Substitutions in a minibinder against a clostridial 4Fe-4S binding protein

The starting design was a helical minibinder of 83 residues, which sat against a 4Fe-4S binding protein from Clostridia mainly through its second and third helices. All structures and outcomes described here are unverified predictions from a structural model, with no measurements behind them.

Target sequence: MAFLIDSDKCIGCGACAFVCLFDVPVPTDENKLKYIIDIKNCLGCGQCEDVCPNNAIFPAPGHKRIAKVFIDQDKCIGCSICARVCVTKAPQGKVREPFTIDQSKCIQCGLCAAKCKHEAIIVEYLD

Starting design: SLYRIRRARRREIRKVRNFRKFNSGEKRYIIRYILAVFDMAERGFSRRDTMIVARKQLKRLGSKNPDRGRMILEMKRAVRRVQ

The predicted pose of the binder on its target:
Amino acid sequence: MAFLIDSDKCIGCGACAFVCLFDVPVPTDENKLKYIIDIKNCLGCGQCEDVCPNNAIFPAPGHKRIAKVFIDQDKCIGCSICARVCVTKAPQGKVREPFTIDQSKCIQCGLCAAKCKHEAIIVEYLD
Amino acid sequence: SLYRIRRARRREIRKVRNFRKFNSGEKRYIIRYILAVFDMAERGFSRRDTMIVARKQLKRLGSKNPDRGRMILEMKRAVRRVQ
Repeated sequence: MAFLIDSDKCIGCGACAFVCLFDVPVPTDENKLKYIIDIKNCLGCGQCEDVCPNNAIFPAPGHKRIAKVFIDQDKCIGCSICARVCVTKAPQGKVREPFTIDQSKCIQCGLCAAKCKHEAIIVEYLD
Repeated sequence: SLYRIRRARRREIRKVRNFRKFNSGEKRYIIRYILAVFDMAERGFSRRDTMIVARKQLKRLGSKNPDRGRMILEMKRAVRRVQ
């Protein structure tokens, strides 16, 4: 579930690092001439690909970006962390009750899934 | 000038931090957007490349959030200030 950077196309602008909510893209050296993605930490949201001015970023072979993020109602305890961190306010609910994700607002970034300590948030990928 | 760009960056970040209706996620996203656009300008990237990044980030946000009109306004304002 990862994206990669084509070093030949990378212009070192750092846009991918600034938009990544998981701080995965890093410069290859202190001069920031090129950036690289550590695939071990990438969740596959595709924000970096969407912002790259030189189209240097692509899904790893056989990998697809996140298609849907939703909450397992049986596992969610209603802690509200997902609602507090979401950049589009997509999670809806009341504390101590299961939350739901408003799919019309979700941008499929995966941040809520990474923050959920009860593993209640399910990430589905494109086919 | 570089001084003008850095001063504008600090001002735009302060405005976002002070807007009470943004949650922490919204503030983080907008501030990261401002940082991306201004960092490119401060490092001497062409205006063309900087504006491509700015446009692509705005397009991703869309009109799906009821408060996103203010988010989009702040992001567009940052773009104008970096020019």

Binder helix 2 ran from target V87 and K89, past the aromatic ring of F18, to the I11–C13 loop. Helix 3 covered target A15, V19 and the stretch from Q47 to N55. Each trial was compared with the reference, the best design up to that point, which at first was the starting design.

In trial 1, K21G was predicted to be neutral. This binder loop residue hydrogen-bonded to target K89 through its backbone, and glycine kept that bond, which suggests that the lysine side chain contributed little.

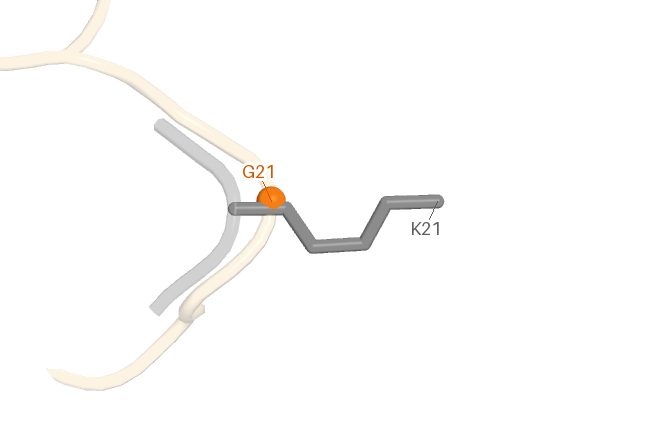
K21G, with no target residue near enough to draw; close-ups show the old side chain in gray, the new in orange and target residues in blue. These views use one predicted model apiece and draw its polar contacts as dashes; the text follows the consensus of the predictions, so the two can differ.

Trial 2 combined R43Y with L61R and was strongly disfavored by the calculation. Binder R43, on helix 2, had hydrogen-bonded to the backbone of target G12, C13 and K32, while L61 on helix 3 grazed target T88 and I107. The variant could not be placed reliably on the target, and neither substitution could be singled out.

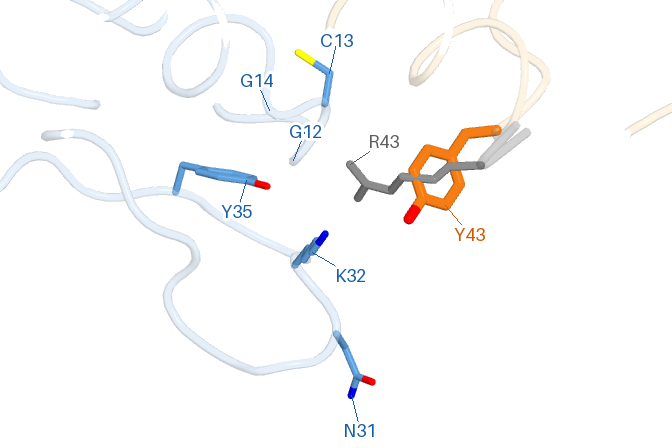
R43Y overlaid on the earlier pose, near target G12, C13 and K32.

D39M, in trial 3, was predicted to be highly deleterious. The aspartate on helix 2 had rested against target F18, and with methionine no dependable binding mode emerged. A greasy side chain might seem a natural partner for an aromatic ring, so that contact alone did not explain the result.

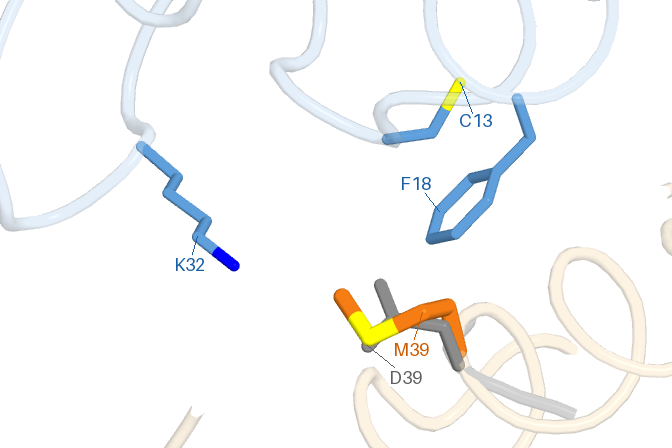
D39M overlaid on the earlier pose, near target C13, F18 and K32.

K21N and R60L, paired in trial 4, made no appreciable difference to the prediction. Binder R60 on helix 3 had formed a salt bridge with target D50 and hydrogen bonds to Q47 and the I107 backbone. Leucine kept only a contact with D50, and binder N21 lost the backbone bond to target K89. Removing a positive charge from beside target R65 may have offset these losses.

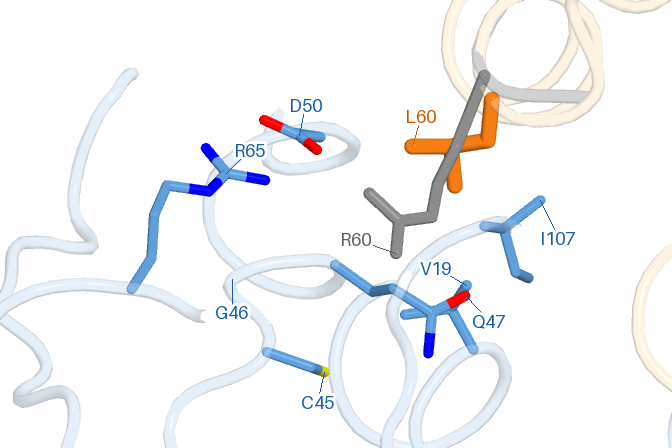
R60L beside target Q47, D50, R65 and I107.

Trial 5 introduced M40F and K64A, which together were heavily disfavored. Binder M40 on helix 2 had lain against target C13, and K64 on helix 3 against target S104 and K105. The variant's placement was uncertain. A rigid ring may fit poorly beside C13, but its effect was not isolated.

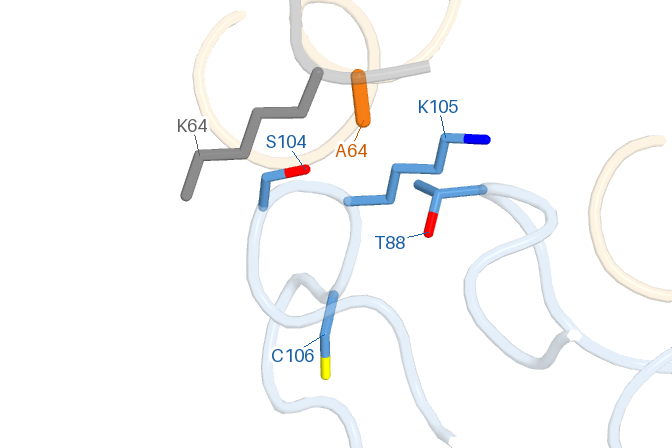
K64A overlaid on the earlier pose, near target S104 and K105.

R43A alone, in trial 6, was predicted to be severely deleterious. Alanine made no persistent contact where arginine had bonded to the backbone of target G12, C13 and K32. A methyl group probably offered too little reach and polarity for this site.

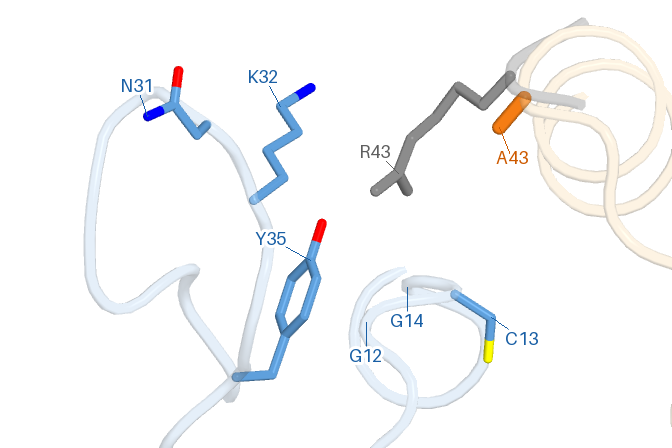
R43A with target G12, C13 and K32.

In trial 7, M40Q with R43K was also strongly disfavored, and the model found no convincing complex. Lysine preserved the charge at binder position 43, while glutamine put a polar group where methionine had met target C13. Either change could have been responsible.

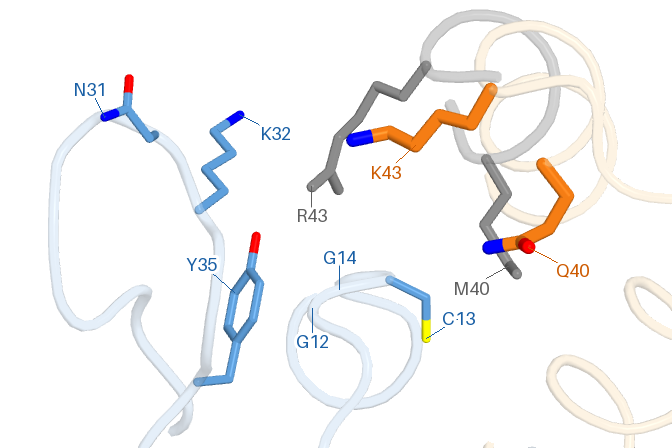
R43K and M40Q overlaid on the earlier pose, near target G12, C13 and K32.

Trial 8 tested R43D, which was predicted to be deleterious, though less so than alanine. The short aspartate cannot donate hydrogen bonds to backbone carbonyls, and it made no lasting target contact. Binder R32 also lost its bond to the backbone of target F18, and binder D67 its salt bridge with target K89.

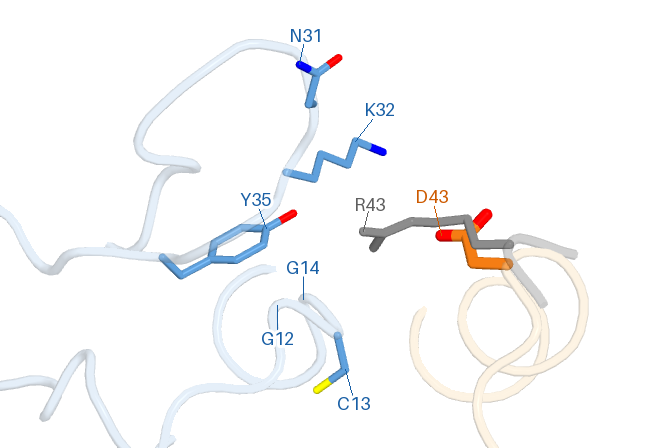
R43D with target G12, C13 and K32.

The calculation strongly disfavored trial 9, which joined K56F to N65Q. Binder K56 on helix 3 had reached across target D50 and V51 to hydrogen-bond with N55 and the C52 backbone, bonds a phenyl ring cannot make. Binder N65, in a loop, had touched target T88. Neither replacement held a contact, and the binder moved, losing its bonds to the backbone of target L21, R84 and C86.

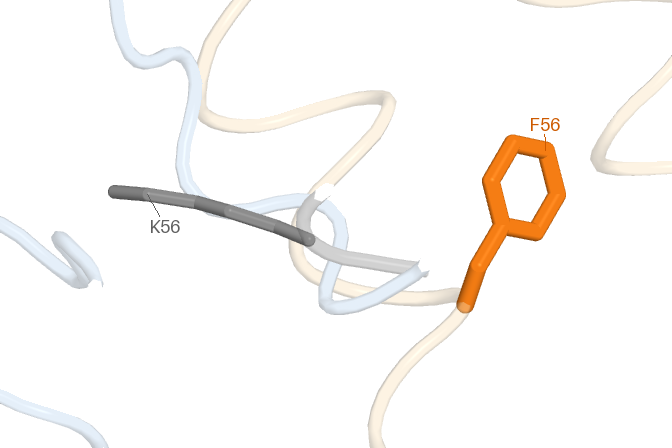
K56F, with the old binder overlaid on the new pose and no target residue near enough to draw.

A36V and R43T, in trial 10, were predicted to be very deleterious as a pair. Valine on helix 2 added target A15 to alanine's contact with F18, but threonine did not engage the target. The binder settled differently, and its E26 lost a salt bridge with target K89. Both new residues are β-branched and may have suited the helix poorly.

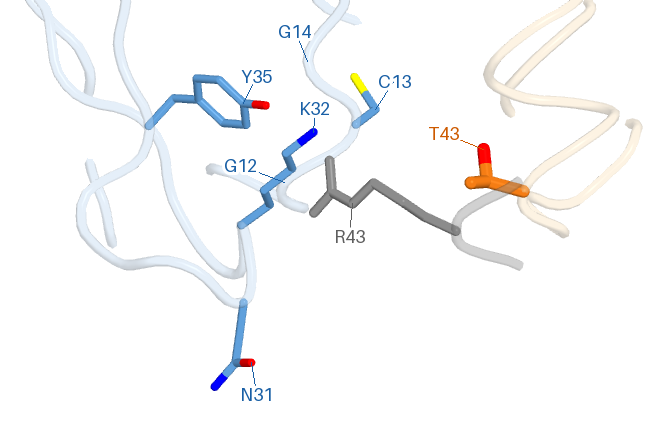
R43T with target G12, C13 and K32.

Trial 11 made the substitution N65S, with a neutral predicted effect. Serine only brushed target V87 and T88, but neighboring binder P66 now met T88, perhaps making up for the asparagine.

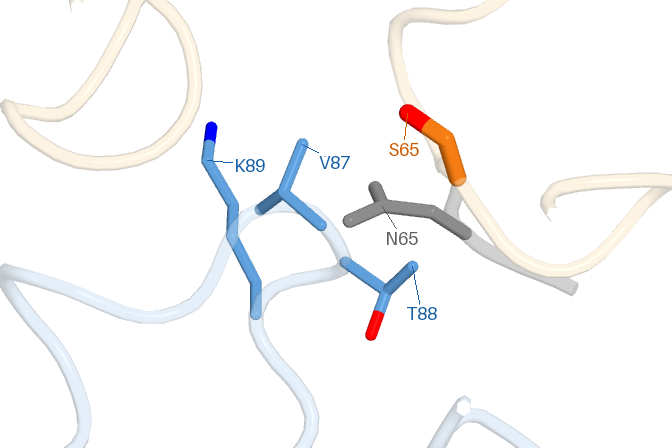
N65S beside target V87, T88 and K89.

In trial 12, D39W with N65W was heavily disfavored. Large indole rings replaced small polar groups beside target F18 and T88, and no credible pose remained. Crowding at binder position 39 would agree with the methionine result, although position 65 may also have contributed.

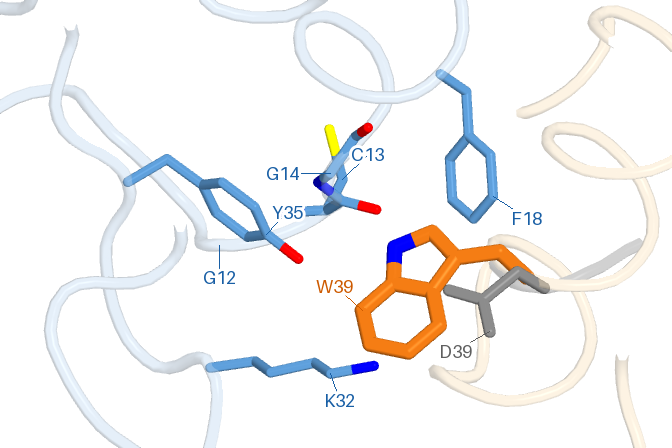
D39W overlaid on the earlier pose, near target C13, F18 and K32.

M40K, in trial 13, was predicted to be highly deleterious. The model could not dock this variant with any certainty. Lysine is about as long as methionine, so the likelier cause was a charge in place of the nonpolar contact with target C13.

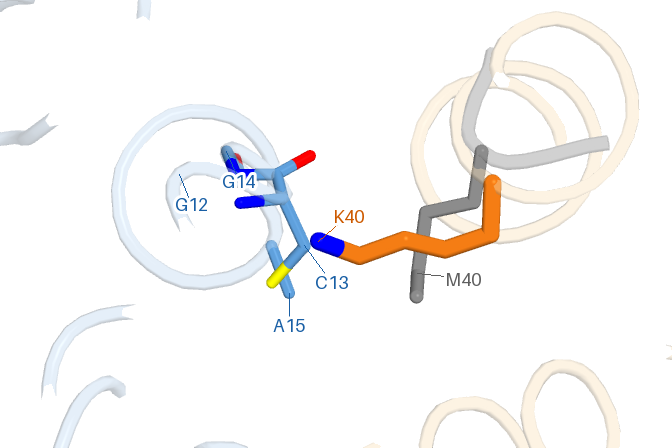
M40K overlaid on the earlier pose, near target G12, C13, G14 and A15.

Trial 14 paired K56E with L61A and was strongly disfavored, again without a trustworthy pose. Glutamate would bring a negative charge near target D50 and could not donate lysine's hydrogen bonds. Alanine also shortened the side chain facing target T88 and I107, so the causes could not be separated.

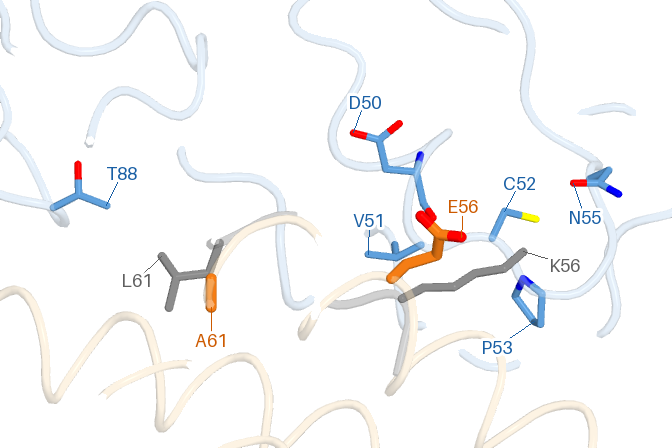
K56E and L61A with target D50, C52, N55 and T88.

R43Q, in trial 15, was predicted to be beneficial and became the reference. Glutamine only skimmed target G12, C13 and K32, so arginine's hydrogen bonds were evidently dispensable. Elsewhere, binder Y29 gained contact with target I107, Y33 with V19 and D49 with I11, while the bonds to the target R84 and C86 backbone disappeared. A fairly long, neutral, polar side chain may have let the helix settle better, but the local contacts did not explain why glutamine stood apart.

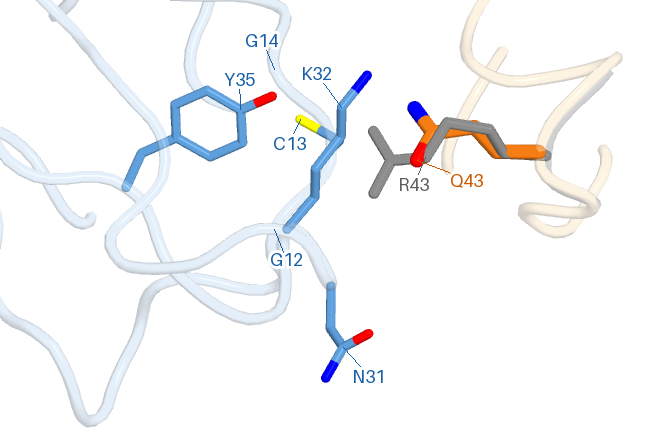
R43Q with target G12, C13 and K32.

Trial 16 added R32L and L35W to this reference and was predicted to be severely deleterious. Binder R32 on helix 2 had hydrogen-bonded to the backbone of target F18 and C20 and formed a salt bridge with D23, none of which leucine can do. Tryptophan added bulk where binder L35 had met target F18. With both changes, the binding mode was left unresolved.

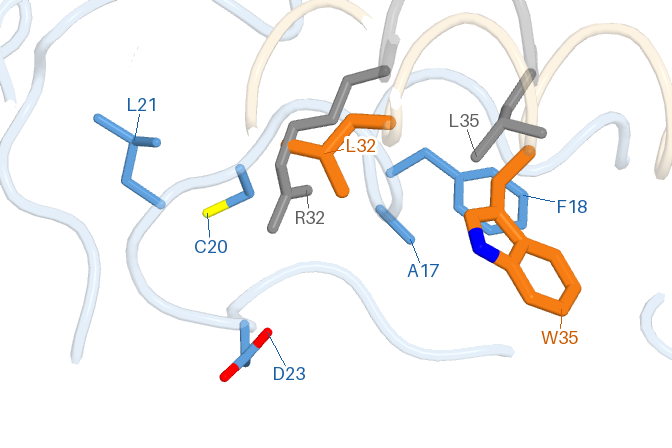
R32L and L35W with target A17, F18, C20, L21 and D23.

In trial 17, A78E was favored by the calculation and was carried forward with R43Q. Neither residue at this helix 4 position kept contact with the target, so the effect was presumably indirect, perhaps through a better charge balance in a very basic binder. Binder Y29 gained a contact with target L21 and a hydrogen bond to Q47, while binder K21 and E26 let go of target K89.

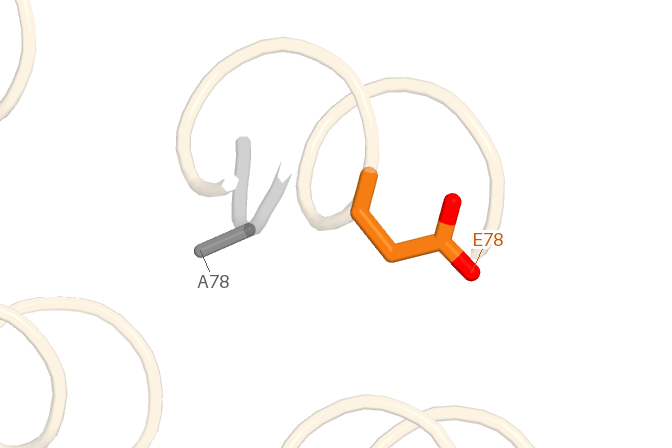
A78E, with the old binder overlaid on the new pose and no target residue near enough to draw.

Y33A and K64L, in trial 18, were together predicted to be beneficial, and both entered the reference. Binder Y33 on helix 2 had touched target V19 and hydrogen-bonded to Q47, whereas alanine did neither. Leucine traded lysine's bond to the backbone of target A67 for light contact with target S104 through I107. Binder Y29 now lay against target V19 and bonded to its backbone, possibly using the vacated space, though neither substitution was tested alone.

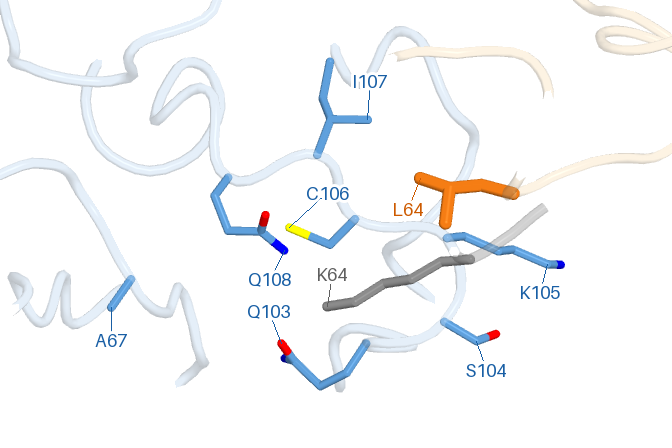
K64L beside target A67, S104, K105, C106 and I107.

Trial 19 made the substitution A33R, which was disfavored by the calculation and not kept. Arginine touched target V19, hydrogen-bonded to Q47 and formed a salt bridge with D50. However, the binder shifted, and its Y29 lost both interactions with V19. A long side chain here appeared to compete with Y29, at a cost the new bonds did not repay.

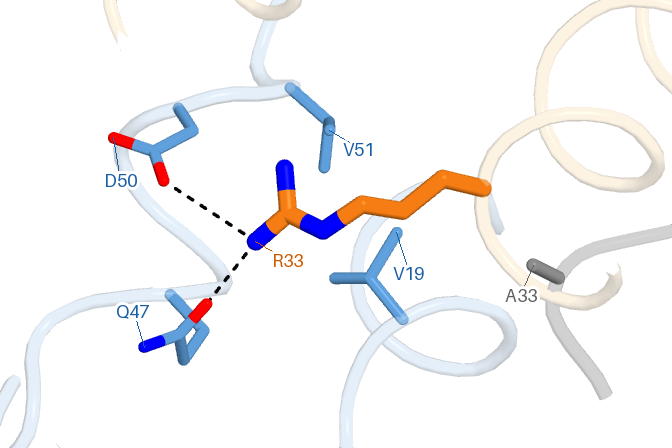
A33R with target V19, Q47, D50 and V51.

The best design overall was that of trial 18, carrying Y33A, R43Q, K64L and A78E. The calculation favored it strongly over the starting design, and its interface was modelled with confidence.

Final design: SLYRIRRARRREIRKVRNFRKFNSGEKRYIIRAILAVFDMAEQGFSRRDTMIVARKQLKRLGSLNPDRGRMILEMKREVRRVQ

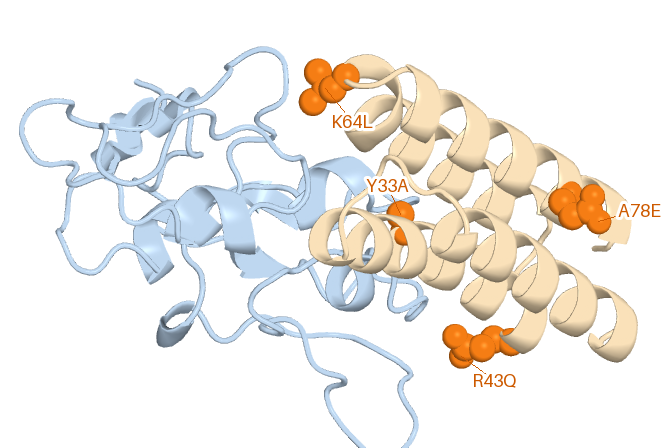
The final complex, with the target in pale blue, the binder in pale orange and side chains that differ from the start as orange spheres.

Against this target, the predictions favored a close-fitting helix 2 with modest side chains around target F18 (binder L35, A36 and D39) and a flexible, nonpolar M40 against target C13. Binder F45 covered the target I11–C13 loop, and I52 and V53 met target P53, although these three were never varied. Binder Y29 spanned target V19, L21, V87 and I107, apparently helped by a small residue at position 33. Long, basic hydrogen-bond donors seemed to suit binder position 32, facing target D23 and nearby backbone, and position 56, facing target D50, C52 and N55, though both were changed only in pairs. Glutamine was preferred at binder position 43, while positions 21, 60 and 65 tolerated some change. The predictions argued against larger hydrophobic residues at binder position 39, lysine at 40, short side chains at 43, and a long side chain at 33 that gained a salt bridge while displacing Y29.